Reading a nanobody interface, mutation by mutation

The surface this nanobody covers is an exposed helix, the loop and strand that follow it, and the end of a second helix nearby. It belongs to 3-oxoacyl-[acyl-carrier-protein] reductase from Mycena.

Target sequence: MPKGIALITGAAQGLGKAIALRLADDGFDVALNDLPAQADKLLEVVGEIKAKGRLSSSHLADVTVEEQVSAMITEVVQVYDGIDVMIANAGGGQVGQTYGHVGD

Starting nanobody: QVQLVESGGGSVQPGGSLRLSCVVSGYTSSIYVMGWFRQVPGKGLEWVSGIILSRDTAYYADSVKGRFTISQDNAKNTVYLQMNSLKPEDTAMYYCAASETVVTSERGYDYWGKGTQVTVSS

Modelled complex:
């Protein structure tokens, strides 16, 4: 049983990766987003989270494009039946606020 | 395709040791992560340990840290779980599982073995 479901944007490296791995250590299943150019690195982070015993998935999207964000959120909700924590940490000069979701 | 076969289970007394093996066959070059899970009847599946094969980096559940060691032998396409200082609460069916680097799975691991029983009792 996970503590919750988290979605991290900009998760292939840097701060996003560090947050994703820490949430996995804390018992979260973690959906990971980054740009298509970062696909290989993102899959490595998925693998690290799975090796820690949590579920994980990669979701390639440009978070500056509203339609891609909407599709990604729909996809993550379908996979995990909700999102409890969303951390908008996209790379490339966009830094969003952390959003929390209490509950299932 | 990829097949996982566990072995090494059995019955031991508390404090004893067992070594589980998981032999991987088929197209193995794409496997990135392997893990051990266990299930007690009437309970859910519990993650025990995982390993990133390319980096030989191992992770453990808190309940088994210091007692269990996951390792690999690439020449034999085998992953091991050395279980020392076994306790009655370690009694479970143990499964190995694997995930590919080029396929993202929404359900975690892509391939699963049939399991091997470990029983720890006086």

Numbering is sequential along each chain and follows no antibody scheme. Every structure and binding change here comes from a computational model, and none is measured.

At the start, the binder's Y32 and V33 in CDR1 and I52, R55 and Y59 in CDR2 lie along the target helix from E44 to K52. Framework residue W47 covers the helix's end, and CDR3 gathers around target K50. Each design is made from the incumbent, the best so far, and compared with it.

Hypothetically, would V33A make this binder worse at binding the target or better? Prediction: worse. In CDR1, V33 rests against target G47, K50 and A51. Glycine and alanine leave a low patch on the helix, which a shortened side chain may fail to reach. The mutant cannot be placed reliably, so this is an inference.

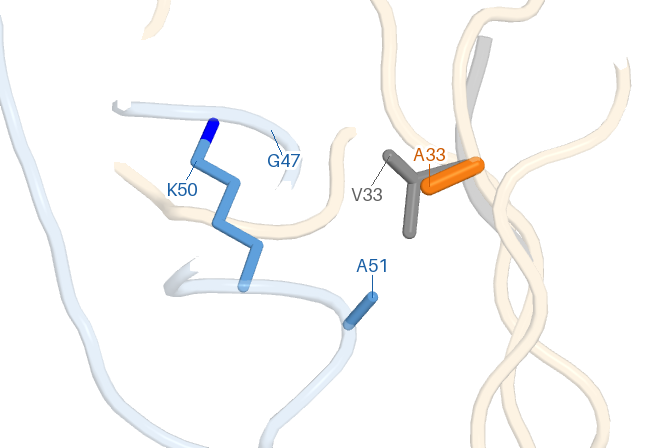
V33A is laid onto the earlier pose beside target G47, K50 and A51, with the old side chain gray, the new one orange and target residues blue. In every panel, a dashed line is a polar contact in that particular model; the text follows the consensus of the predictions, so the two can differ.

Consider G50N/I52L. Does it raise, lower, or preserve binding to the target? Prediction: it lowers it. In CDR2, G50 only grazes target A51, while I52 sits against E48 and A51. Added bulk or different branching could spoil that fit, but the new pose is uncertain and neither mutation is tested alone.

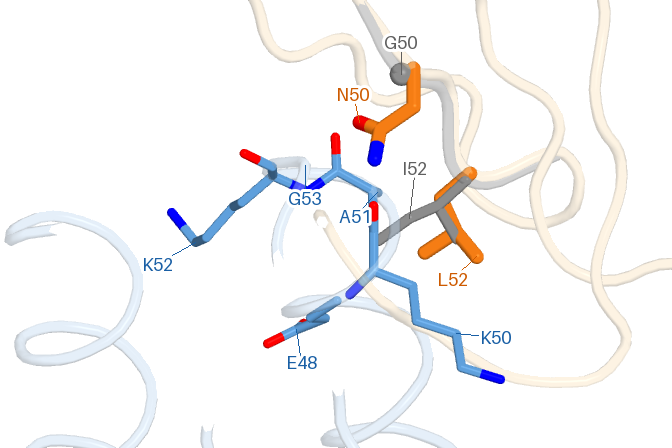
G50N/I52L is laid onto the earlier pose near target E48, K50, A51, K52 and G53.

Is S99R an upgrade over the incumbent for binding? Prediction: no, it's a downgrade. S99 in CDR3 hydrogen-bonds to target K50. Arginine would bring a long, positive side chain beside that positive lysine, a plausible problem, though no dependable pose confirms it.

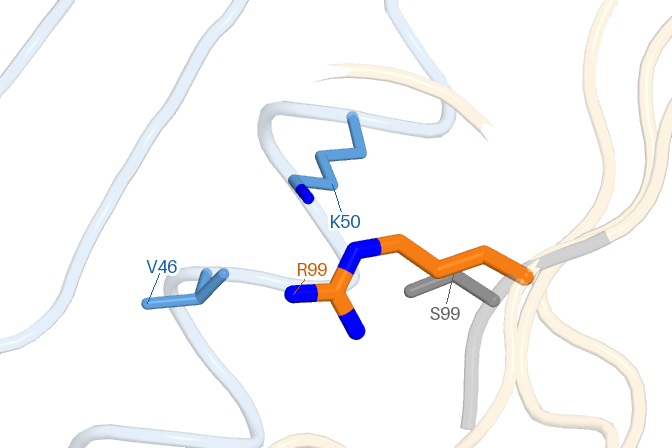
S99R is shown with target V46 and K50.

Does S99P leave the target bound more firmly than the incumbent does? Prediction: yes, far more firmly. Proline trades the hydrogen bond to target K50 for packing against it, and may suit the lysine's hydrocarbon stem or steady CDR3. Elsewhere, binder Y59 gains a hydrogen bond to target E48, and binder V103 meets target L43 and L60. This design becomes the incumbent.

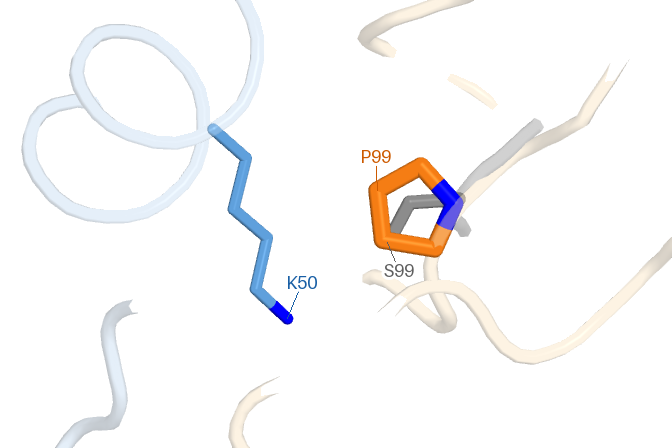
S99P is shown with target K50.

Would Y59D/G108A make the binder worse or better? Prediction: far worse. Binder Y59 hydrogen-bonds to target E48 and covers A51 and K52, while the backbone of G108 in CDR3 bonds to target K50. Aspartate removes the ring and puts negative charge near E48, and alanine might restrict the loop. The mutant has no trustworthy pose, and either change could be responsible.

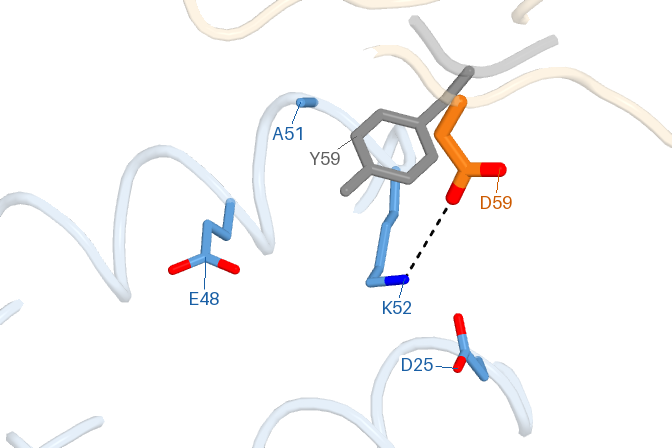
Y59D is shown with target D25, E48, A51 and K52.

Consider V102D/R107P, both in CDR3. Does it raise, lower, or preserve binding? Prediction: it raises it. V102 only brushes target L43, and D102 has no lasting contact. P107 keeps the backbone-to-backbone hydrogen bond with target S56 and the packing on V79 and Y80, but gives up arginine's contact with L55 and its bond to the V79 backbone. Binder V103 also loses target L60. These losses do not explain the gain, though proline may stiffen the loop. Both mutations are carried forward.

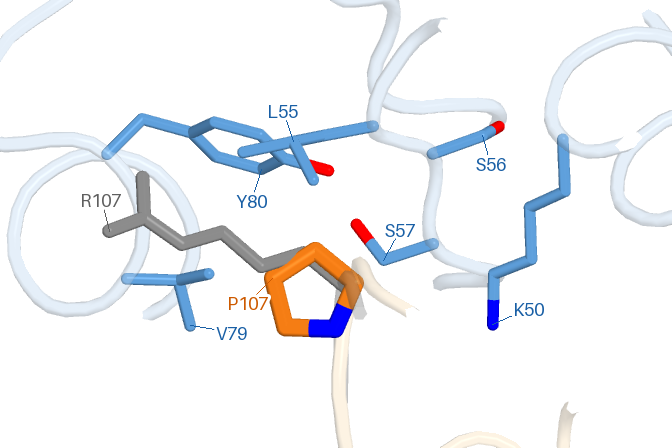
R107P is shown with target K50, L55, S56, S57, V79 and Y80.

Is V33S an upgrade over the incumbent? Prediction: no, it's a large downgrade. Serine still touches target G47 and adds a hydrogen bond to its backbone, and binder Y32 gains contact with target E44. However, valine's packing on target A51 disappears. Together with V33A, this suggests that nonpolar bulk matters more here than an added polar bond.

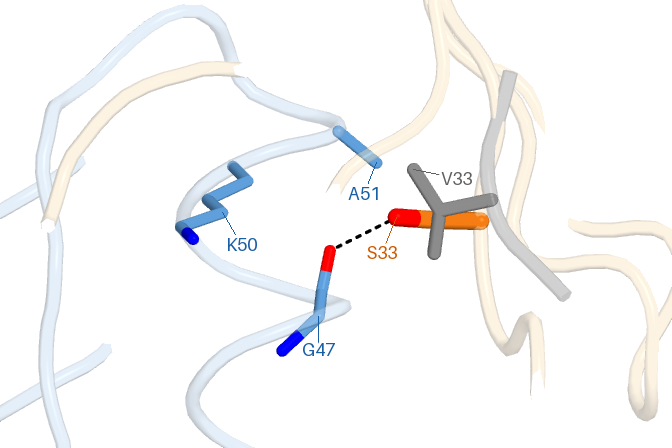
V33S is shown with target G47, K50 and A51.

Does P107H leave the target bound more firmly? Prediction: no, less firmly. Histidine retains the backbone bond with target S56 and the contacts with V79 and Y80, and even adds L55. The contacts offer no explanation for the drop; losing proline's constraint on the loop is one possibility.

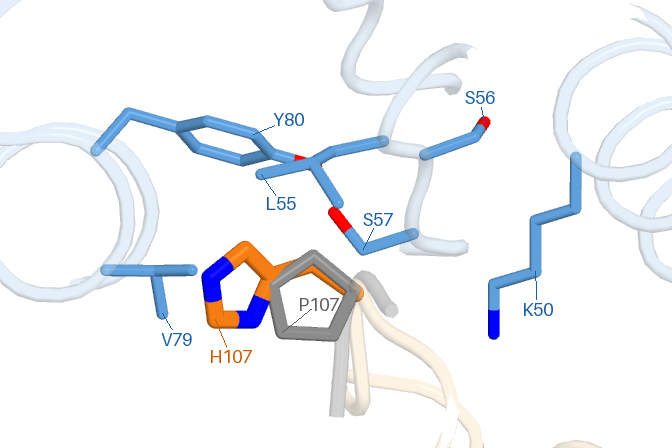
P107H is shown with target K50, L55, S56, S57, V79 and Y80.

Hypothetically, would P99Y make binding worse or better? Prediction: better. Where proline meets only target K50, tyrosine lies across V46, G47 and K50 and hydrogen-bonds to the backbone of L43. Binder Y32 now rests on target E44 and G47, and binder T101 on target L43. A broad ring with a polar tip seems well matched to this stretch of helix. Y99 joins D102 and P107 in the incumbent.

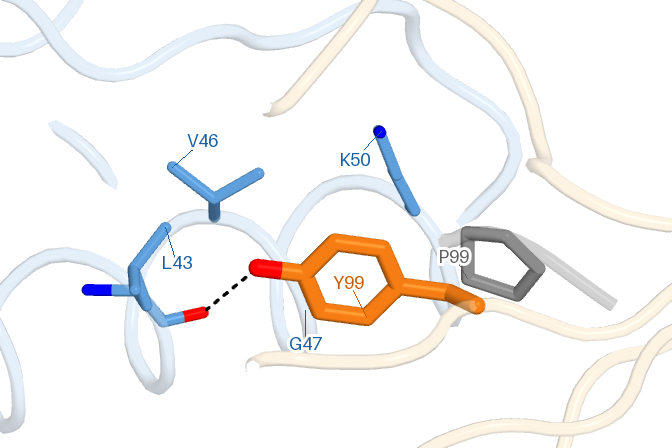
P99Y is shown with target L43, V46, G47 and K50.

Consider Y59D/Y109Q. Does it raise, lower, or preserve binding? Prediction: it lowers it sharply. Binder Y59 covers target A51 and K52, while Y109 in CDR3 leans on target K50 and bonds to its backbone. Without these rings, the binder cannot be positioned with confidence. Both designs containing Y59D fare badly, which casts suspicion on it without isolating it.

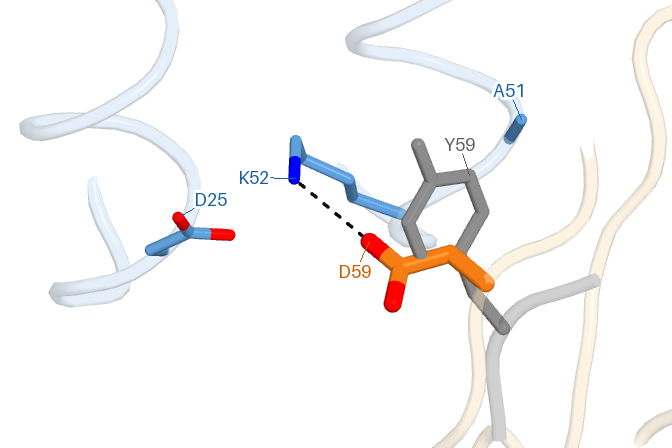
Y59D is shown with target D25, A51 and K52.

Is R55N/Y99Q an upgrade for binding? Prediction: no, it's a steep downgrade. R55 in CDR2 packs against target E48 and forms a salt bridge with it, whereas the shorter, neutral asparagine makes no stable contact. Q99 touches and hydrogen-bonds to target K50 but loses tyrosine's reach to L43, V46 and G47. Either loss, or both, could account for the result.

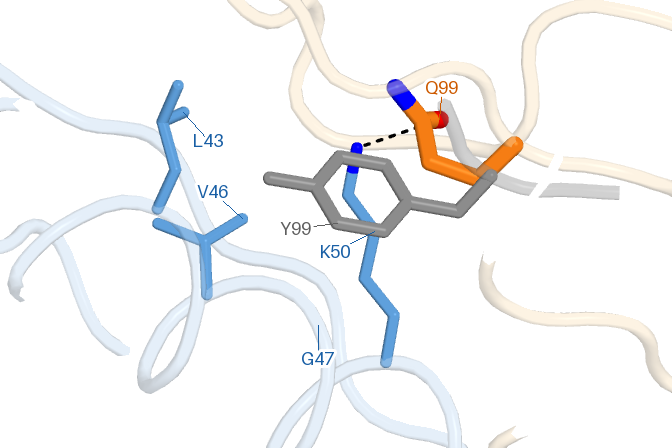
Y99Q is shown with target L43, V46, G47 and K50.

Does E106Q hold the target more firmly than the incumbent does? Prediction: no, about as firmly. This CDR3 residue bonds to target K50 through its backbone, and glutamine does the same, so the negative charge appears dispensable. The incumbent keeps E106.

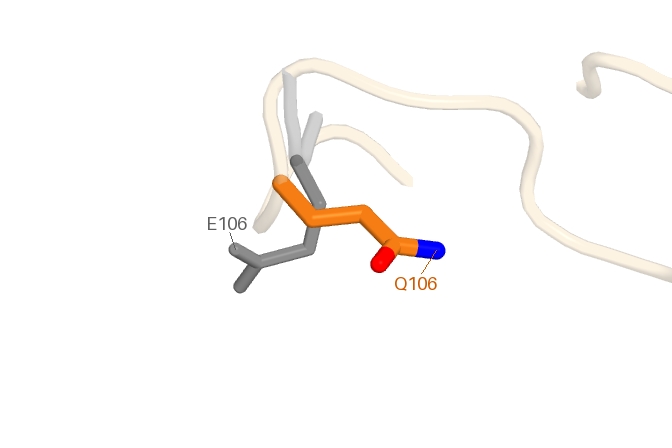
E106Q is shown with no target residue close enough to be drawn.

Would Y109A make this binder worse or better? Prediction: worse. Alanine loses both the packing on target K50 and the hydrogen bond to its backbone. Binder Y99 also loses its hold on target L43 and V46, while binder Y32 exchanges contact with target E44 for a bond to the G47 backbone. Y109 may therefore help position its neighbours as well as touch the target.

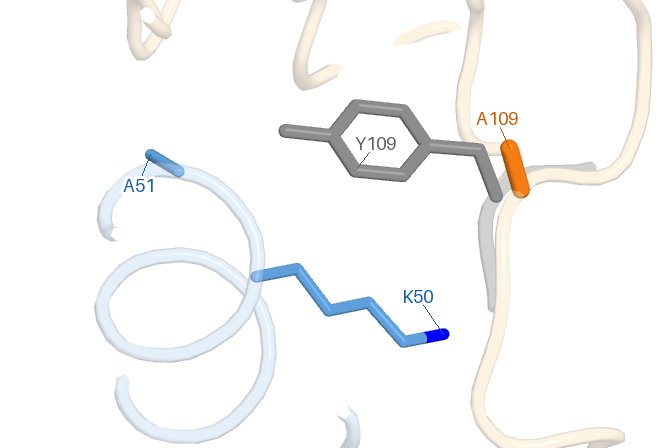
Y109A is shown with target K50 and A51.

Consider Y59W. Does it raise, lower, or preserve binding? Prediction: it roughly preserves it. Tryptophan still covers target A51 and K52 and extends to E48, but binder I52 loses contact with A51. A larger ring seems tolerated without net benefit, and Y59 stays.

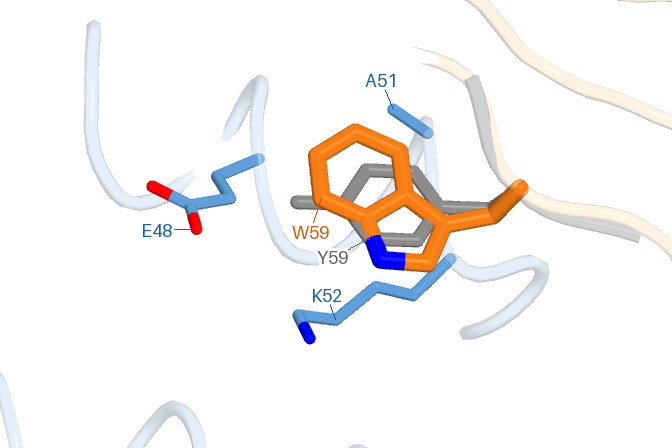
Y59W is shown with target E48, A51 and K52.

Is T101I an upgrade over the incumbent? Prediction: no, it's a sideways move. T101 in CDR3 rests on target L43, and isoleucine reaches E44 as well. Extra hydrocarbon beside a charged glutamate may be worth little, and T101 is retained.

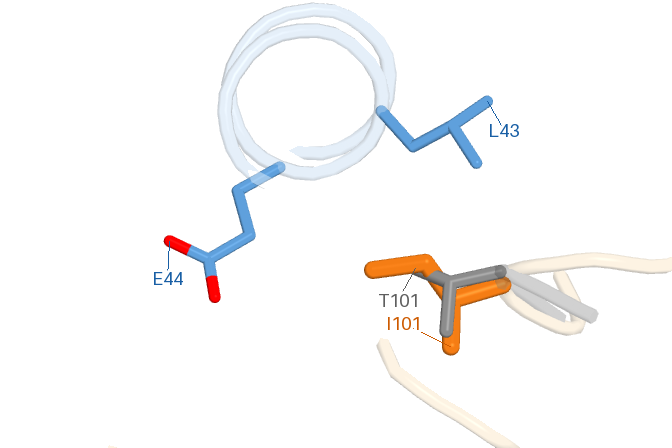
T101I is shown with target L43 and E44.

Does I52V/Y99S leave the target bound more firmly? Prediction: no, less firmly. Where binder I52 presses on target E48 and A51, valine only skims them and G47. S99 recovers its hydrogen bond to target K50 but loses tyrosine's spread along the helix. Binder V33 gains target K50 and binder W47 gains target A51, while binder Y32 leaves target E44 and binder R55 moves its salt bridge from target E48 to E44. Reduced packing is a likely cause, though the two mutations cannot be separated.

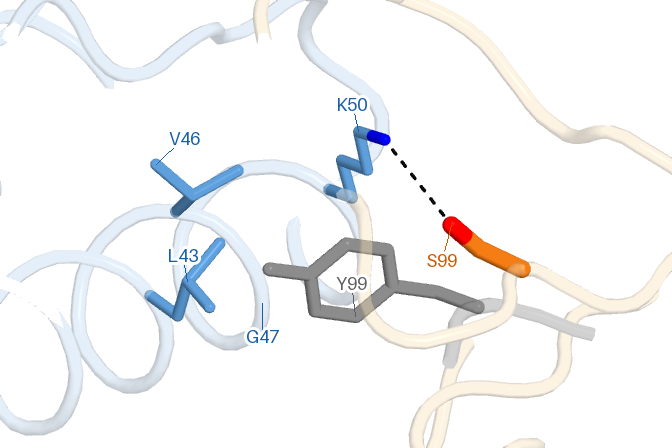
Y99S is shown with target L43, V46, G47 and K50.

The best design overall is S99Y/V102D/R107P relative to the start. It is predicted to bind far better than the starting nanobody, and its interface is modelled with confidence.

Final nanobody: QVQLVESGGGSVQPGGSLRLSCVVSGYTSSIYVMGWFRQVPGKGLEWVSGIILSRDTAYYADSVKGRFTISQDNAKNTVYLQMNSLKPEDTAMYYCAAYETDVTSEPGYDYWGKGTQVTVSS

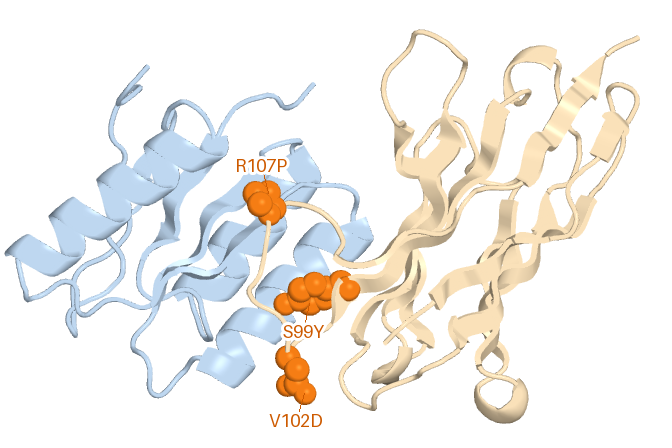
The whole final complex shows the target in pale blue and the binder in pale orange, with side chains that differ from the start as orange spheres.

What does this target want from a binder? The predictions favor close packing along its helix, especially around G47, K50 and A51. At binder position 99 they favor a ring, with tyrosine ahead of proline and proline well ahead of serine. They also favor valine at 33 and tyrosine at 109. An aromatic residue at 59, isoleucine at 52 and arginine at 55, facing target E48, look worth keeping, although the losses at those positions all come from paired mutations.

Further along CDR3, the modelled interface uses backbone hydrogen bonds from binder 106 and 108 to target K50, and from binder 107 to target S56. Proline is preferred to histidine at 107, while its gain over arginine cannot be separated from V102D. Glutamine at 106, isoleucine at 101 and tryptophan at 59 make little predicted difference. The predictions argue against arginine at 99, a small or polar residue at 33, and stripping away the rings that line the helix.